# Side-chain mutations in a minibinder against CheD

The binder covered a surface made mostly of loops, with some helix, on the probable chemoreceptor glutamine deamidase CheD from Verrucomicrobiota. This surface mixed exposed hydrophobic side chains with polar groups and a lysine. The 67-residue minibinder met it mainly through its first helix, with further contacts from its second helix and the following loop.

Target sequence: MAVSNSTSTTLSTYALGSCVGVIAYDPGTHTGGILHLMLPESKLSPEKAQSQPAMFADTGLPALFKALVGLRVDLPRLRLFVAGGASVLNGTNPFNIGDRNLAAVKKFLQGYACTVCGYDVGGTVNRTVHLEVASGKVTLRLPDRTESHALGL

Starting binder sequence: QPPPPSEEKIEEAKEIAEYLNSLQKGNKKERQEIIDKLNEKYKKYFRLFLDKDGRVRVRNPKGEIVN

Structure prediction before any mutation:
Amino acid sequence: MAVSNSTSTTLSTYALGSCVGVIAYDPGTHTGGILHLMLPESKLSPEKAQSQPAMFADTGLPALFKALVGLRVDLPRLRLFVAGGASVLNGTNPFNIGDRNLAAVKKFLQGYACTVCGYDVGGTVNRTVHLEVASGKVTLRLPDRTESHALGL
Amino acid sequence: QPPPPSEEKIEEAKEIAEYLNSLQKGNKKERQEIIDKLNEKYKKYFRLFLDKDGRVRVRNPKGEIVN
């Protein structure tokens, strides 16, 4: 998990398989945040949830939002991009972890007025995401394509 | 720096290990079948094993335990 209001900073998360990346930007304060969560629920590993709250959707998303508010982000103005939740082990994962992670993120966001500007989720390939804090530009990289998305309008 | 190739496979293996370690019910044989299938198919990327305490661990191609 990382947050920044430094205009020279690019926040990045790499190799999103079944993990979910949550990219956040407040255009009013030029403040960005990124969360790379692995698991949907902290009850799966209570000790790791205490030491690594960013690992889980139900502890990591509150921690991300608290950190952004600590940098004076206005949550109703917050703009989000969500990536990941793939299945990269070609059906040998019996737990549908990517789908569970995405569902947990969507459930958390139902309690907030912030805007999700896009989802690039599912499938069988990894994703890498970069957020430029100066502009709110999101660069999404997949094996076969690169896309840009704007969080700073 | 970008991570090594196949890091997403190792990350998903770590997630599977957490689910297997959280299960209080289920067949020990079924658990071992999942481990064996993953090790057979993905041996270039990771190995799952049970440590002395019966916890599922993940070993990377360098031989390091990563969970």
């Amino acid at each position: 998990m990382a947050v920044s209001n430094s205009t020279s900073t690019t926040l990045s998360t790499y190799a999103l398989g079944s993990c979910v990346g949550v990219i956040a930007y407040d255009p009013g304060t030029h403040t960005g945040g990124i969360l790379h969560l692995m698991l949907p629920e902290s009850k799966l590993s209570p000790e790791k949830a205490q030491s690594q709250p960013a690992m889980f959707a139900d502890t990591g998303l509150p921690a991300l939002f608290k950190a952004l508010v600590g940098l004076r982000v206005d949550l109703p103005r917050l703009r989000l991009f969500v990536a990941g939740g793939a299945s990269v082990l070609n059906g040998t994962n019996p737990f549908n972890i990517g789908d569970r992670n995405l569902a947990a993120v969507k459930k958390f966001l139902q309690g907030y007025a912030c805007t999700v500007c896009g989802y690039d989720v599912g499938g069988t390939v990894n994703r890498t995401v970069h957020l430029e804090v100066a502009s709110g530009k999101v660069t999404l990289r997949l094996p076969d394509r690169t896309e840009s998305h704007a969080l700073g309008l | 720096q970008p991570p090594p190739p196949s890091e997403e496979k190792i990350e998903e293996a770590k997630e599977i290990a957490e689910y297997l370690n959280s299960l209080q019910k289920g067949n020990k044989k079924e658990r071992q079948e999942i481990i064996d299938k993953l090790n057979e198919k993905y041996k270039k990327y990771f190995r799952l094993f049970l440590d002395k305490d019966g916890r599922v661990r993940v070993r990377n191609p360098k031989g390091e335990i990563v969970n």

All structures and effects were computed from predicted complexes, and none was measured. Each mutant was made from, and compared with, the reference: the best binder up to that point, initially the starting design.

## 1. Q24M

The sequence containing Q24M was predicted to bind the target more tightly and became the reference. Binder Q24, in the loop after the first helix, had made no consistent contact, whereas methionine lay against target F95. Its flexible, nonpolar chain probably extended the cover that binder I16, Y19 and L20 already gave this ring.

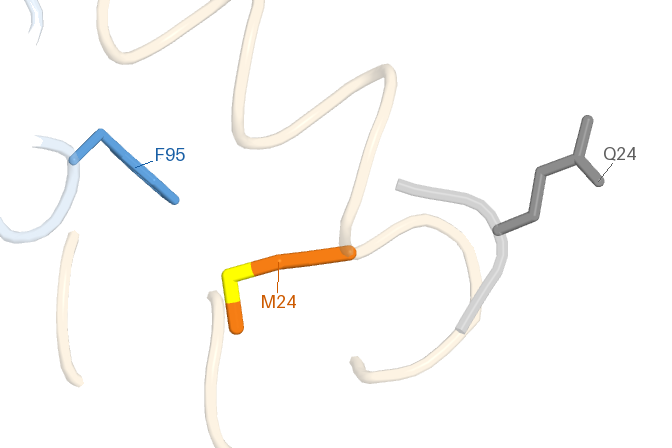
Q24M beside target F95, with the old side chain in gray, the new one in orange and the target's residues in blue. Dashes in these pictures mark polar contacts in a single prediction; the text counts only contacts that most of the models share.

## 2. E12Q

The predicted effect of E12Q on binding was strongly detrimental. In the first helix, the glutamate had touched target S18, V88 and L89 and hydrogen-bonded to N93 and the V88 backbone. Glutamine bonded instead to target N126 and the backbones of L89 and T124, and the pose shifted. The amide, which donates hydrogen bonds as well as accepting them, may have favored a poorer placement of the binder.

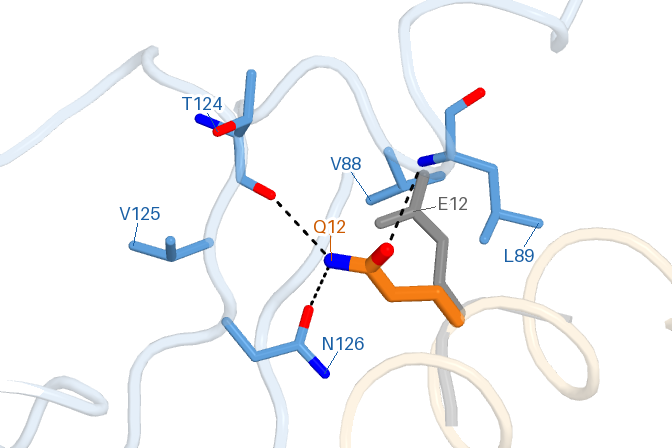
E12Q with target V88, L89, T124, V125 and N126.

## 3. Y19W

The Y19W mutant's predicted affinity was far lower than that of the reference. The tyrosine had reached from the first helix into a largely hydrophobic site formed by target L39, P40, L44, F95, I97 and R100. With tryptophan, the complex could not be modelled reliably, possibly because the larger ring did not fit.

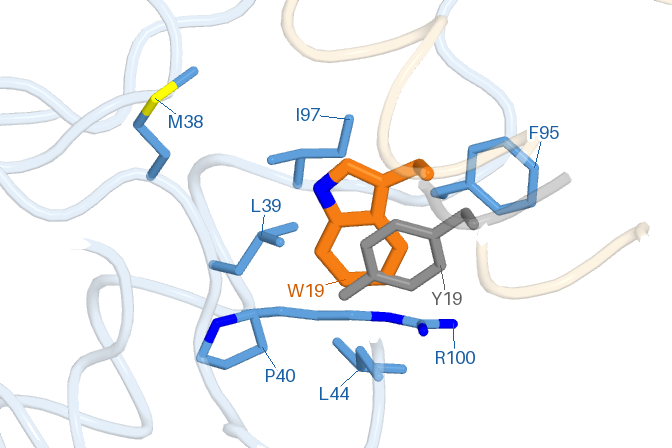
Y19W among target M38, L39, P40, L44, F95, I97 and R100.

## 4. K41Y

Predicted binding after K41Y was much worse than that of the reference. The lysine, on the second helix, had rested against target T92, and the mutant had no dependable placement. A rigid ring may suit this loop edge less than a flexible, charged chain, but that modest contact did not explain so large a loss.

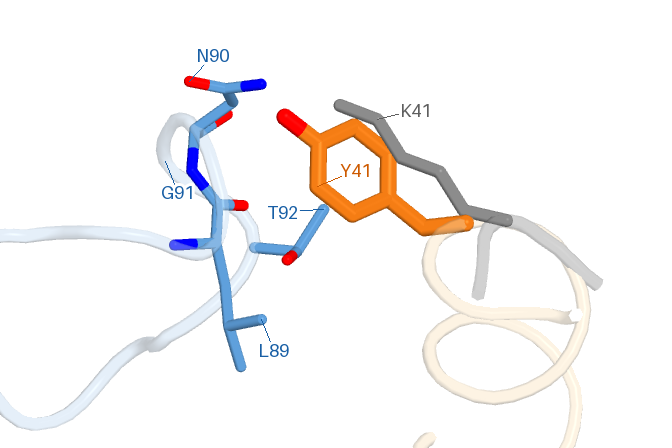
K41Y near target L89, N90, G91 and T92.

## 5. E18A

The binder carrying E18A fell far short of the reference in predicted binding. This first-helix glutamate had formed a salt bridge with target K48, hydrogen-bonded to S45 and touched L39. Alanine can make neither polar interaction, which probably explained why no reliable binding mode emerged.

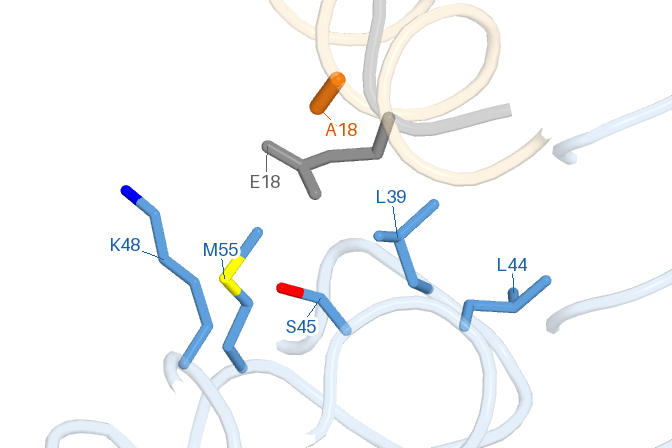
E18A with target L39, L44, S45, K48 and M55.

## 6. Y19A

The sequence containing Y19A was predicted to bind far more loosely, and its position on the target was uncertain. A methyl group would leave the space between target L39, L44, F95 and I97 largely empty. Together with Y19W, this suggested a site matched to the size and shape of tyrosine.

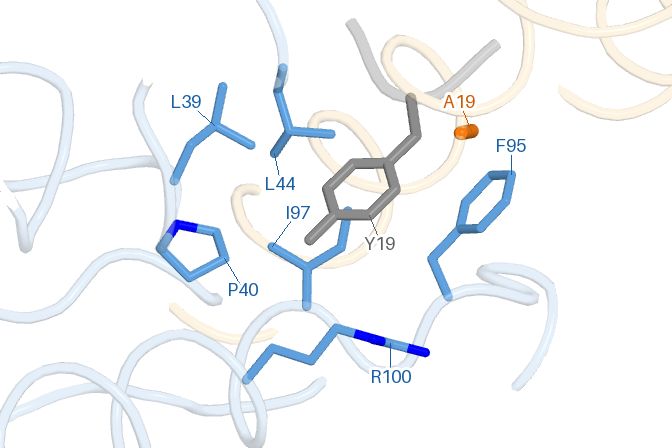
Y19A among target L39, P40, L44, F95, I97 and R100.

## 7. E8Q+E15N+N67F

The computed effect of E8Q+E15N+N67F on binding was strongly unfavorable. In the first helix, binder Q8 still touched target N126 but lost the glutamate's hydrogen bond to it and its contacts with A15 and V88. Binder N15 kept a hydrogen bond to target S18 and added one to the M38 backbone, but no longer reached L39 or I97. The C-terminal residue only grazed target K48, before and after. Reduced packing was a plausible cause, though no mutation was isolated.

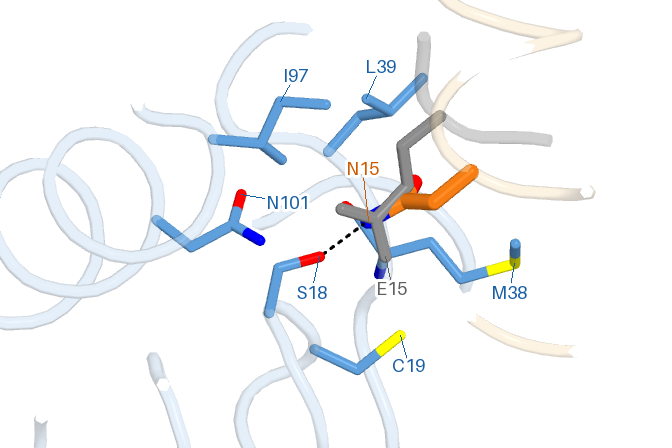
E15N with target S18, C19, M38, L39, I97 and N101.

## 8. E15N+S22N+I34V

The E15N+S22N+I34V mutant had a much lower predicted affinity than the reference. Binder N22 stayed against target L44 and added a hydrogen bond to S45, while V34, on the second helix, retained contact with target P94. Binder N15 again missed target L39 and I97, and binder E11 lost target C19 and H36, as in mutant 7. The repetition suggested, without proving, that asparagine was too short for position 15.

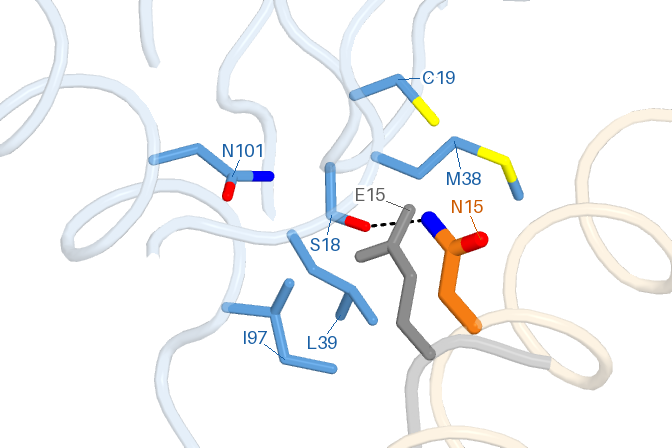
E15N near target S18, M38, L39 and I97.

## 9. E15Q+I16S

Predicted binding after E15Q+I16S was on par with that of the reference, which was retained. Glutamine, as long as glutamate, preserved the contacts with target S18, M38, L39 and I97 and added a hydrogen bond to the M38 backbone. The neighboring serine exchanged isoleucine's packing against target N93 and F95 for a hydrogen bond to N93. Either both mutations were tolerated or their effects cancelled.

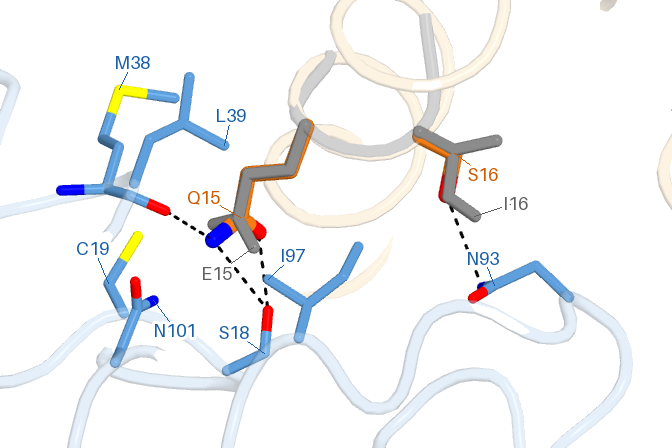
E15Q+I16S with target S18, M38, L39, N93 and I97.

## 10. P5E+E8A

The binder carrying P5E+E8A outperformed the reference in predicted binding and replaced it. Near the start of the first helix, P5 had made no lasting contact, and E5 only brushed target N126. Binder A8 gave up the hydrogen bond to N126 but stayed against target A15 and V88. Elsewhere, binder E12 gained a hydrogen bond to target S18, and binder L23 met target L44. A small, helix-favoring alanine may have seated the helix better, although P5E could also have contributed.

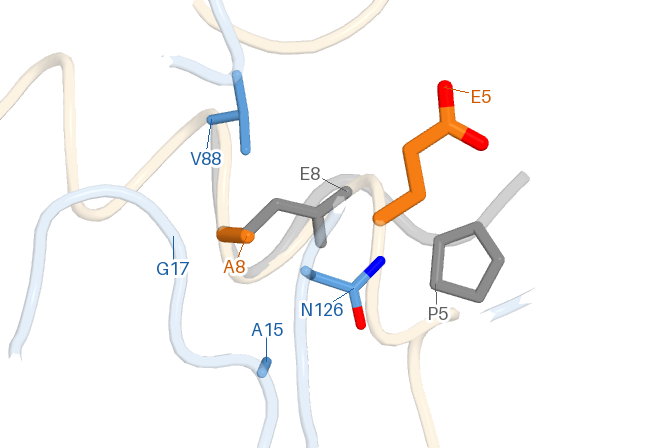
P5E+E8A with target A15, G17, V88 and N126.

## 11. L20R

The sequence containing L20R was predicted to bind much more loosely. The leucine, late in the first helix, had lain against target F95, and the arginine mutant could not be placed with confidence. A charged group probably disrupted the nonpolar cluster around this ring.

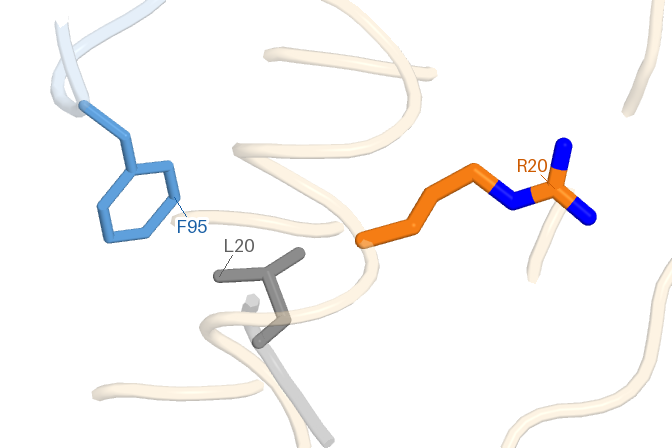
L20R beside target F95.

## 12. L20I+L23H+I34M

The predicted effect of L20I+L23H+I34M on binding was detrimental. Binder I20 still met target F95, and M34 reached F95 in addition to P94. However, the more polar H23 scarcely contacted target L44, where leucine had packed, and binder M24 lost F95. The rearranged hydrophobic cluster apparently fitted less well, though the individual contributions were unresolved.

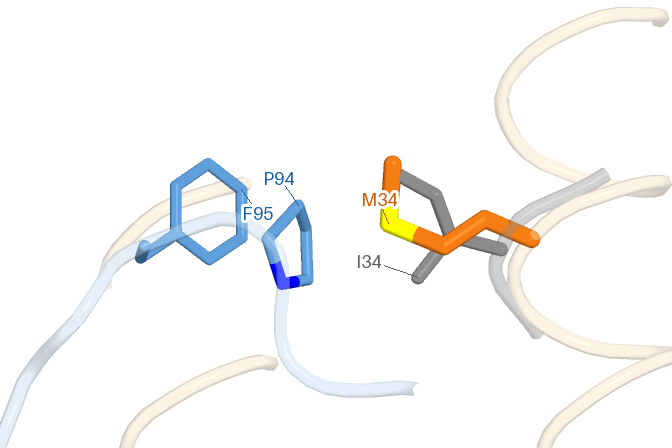
I34M with target P94 and F95.

## 13. E7P+E12V

The E7P+E12V mutant's predicted affinity was lower than that of the reference. Binder P7 kept only marginal contact with target A15. Binder V12 remained against target V88 and L89 but lost the hydrogen bonds to S18, N93 and the V88 backbone. The loss could have reflected these missing bonds or a disturbed first helix, since both new residues favor helices less than glutamate does.

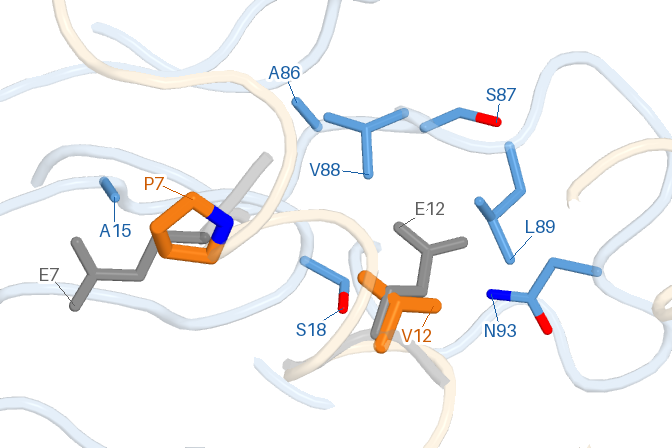
E7P+E12V with target A15, S18, V88, L89 and N93.

## 14. E7Q+K14E+E15Q

Predicted binding after E7Q+K14E+E15Q was better than that of the reference, and all three mutations were carried forward. Binder Q7 and E14 kept their predecessors' contacts with target A15 and M38, respectively. Binder Q15 still spanned target M38, L39 and I97, but exchanged the hydrogen bond to S18 for one to the M38 backbone. A neutral amide may suit these nonpolar surroundings, although E15Q had brought no net gain alongside I16S and could not be credited alone.

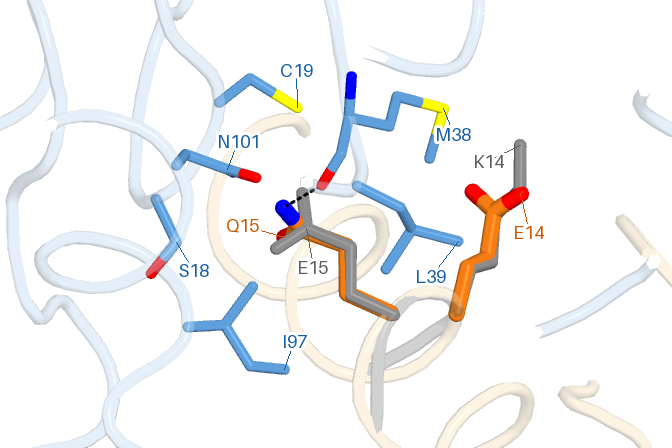
K14E+E15Q with target S18, C19, M38, L39, I97 and N101.

## 15. I16W

The binder carrying I16W underperformed the reference in predicted binding. Tryptophan added target P94 and I97 to isoleucine's contacts with N93 and F95. However, binder E12 lost its hold on target N93, and binder Y19 lost target P40. The bulky ring seemed to gain its contacts at its neighbors' expense.

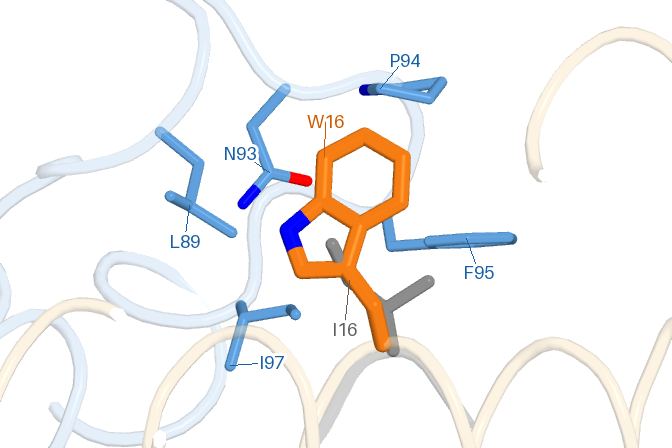
I16W among target L89, N93, P94, F95 and I97.

## 16. Q7S

The sequence containing Q7S was predicted to bind with essentially unchanged tightness and was not kept. Glutamine had rested against target A15, which the shorter serine hardly reached. This peripheral contact apparently contributed little.

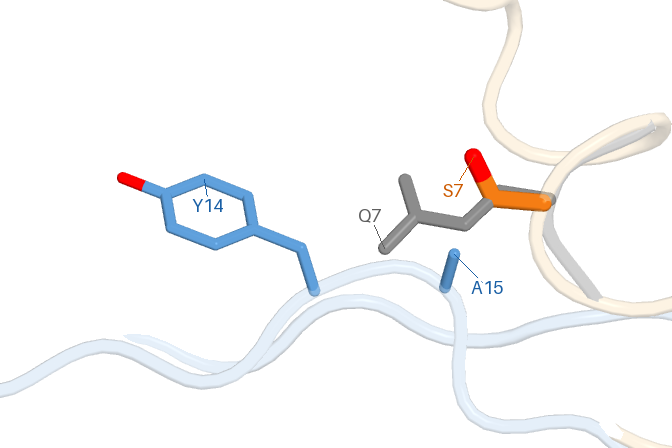
Q7S near target Y14 and A15.

## 17. A8L+F46L

The computed effect of A8L+F46L on binding was strongly detrimental. Binder L8 kept target A15 and also reached N126, but binder E12 lost its hydrogen bond to the target V88 backbone. In the loop after the second helix, L46 lost the contact that phenylalanine had made with target L89. Crowding at position 8, reduced cover of L89, or both may have outweighed a new salt bridge between binder E14 and target K48.

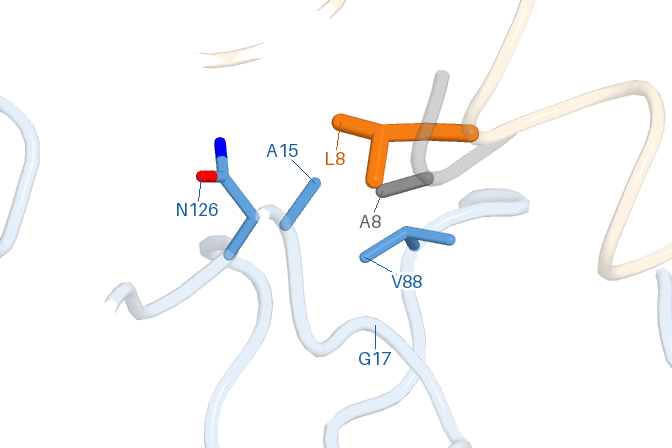
A8L with target A15, G17, V88 and N126.

## 18. E5T+E12S

The E5T+E12S mutant's predicted affinity was about the same as that of the reference, which was retained. Binder T5 hydrogen-bonded to target N126, which E5 had only skimmed. Binder S12 touched only target L89 and made none of the glutamate's hydrogen bonds. Those bonds were therefore not indispensable here, perhaps because T5 compensated or because serine was small enough to avoid a poor fit.

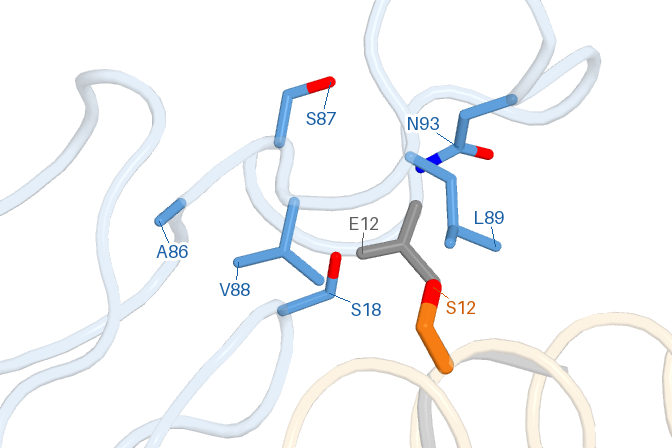
E12S with target S18, A86, S87, V88, L89 and N93.

## The final design

Mutant 14 was the best design overall. It carried P5E+E7Q+E8A+K14E+E15Q+Q24M, had a confidently modelled interface and was predicted to bind far better than the starting design.

Final binder sequence: QPPPESQAKIEEAEQIAEYLNSLMKGNKKERQEIIDKLNEKYKKYFRLFLDKDGRVRVRNPKGEIVN

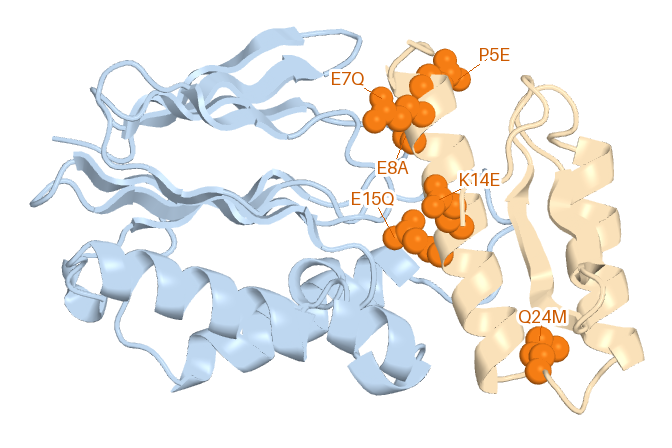
The final complex, with the target in pale blue, the binder in pale orange and the side chains that differ from the start as orange spheres.

## What the predictions favor against CheD

The predictions favored a hydrophobic cluster around target F95, with tyrosine at binder position 19, leucine at 20 and methionine at 24. Beside it, binder position 18 called for glutamate, paired with target K48 and S45. Position 15 suited glutamine or glutamate, both long enough to reach target L39 and I97. Along the target loop from V88 to T92, the preferred designs kept binder K41 and F46, although F46 was never changed alone.

Glutamate was the best-supported choice at binder position 12, with serine tolerated alongside E5T. Alanine was favored at position 8, on evidence from combined mutations only. Position 7 accepted a smaller polar residue, and position 16 did so alongside E15Q.

The predictions argued against glutamine at binder position 12, tryptophan at 16, tryptophan or alanine at 19, alanine at 18, arginine at 20, tyrosine at 41 and, less directly, asparagine at 15. Added contacts did not reliably improve predicted binding when they displaced those of neighboring residues.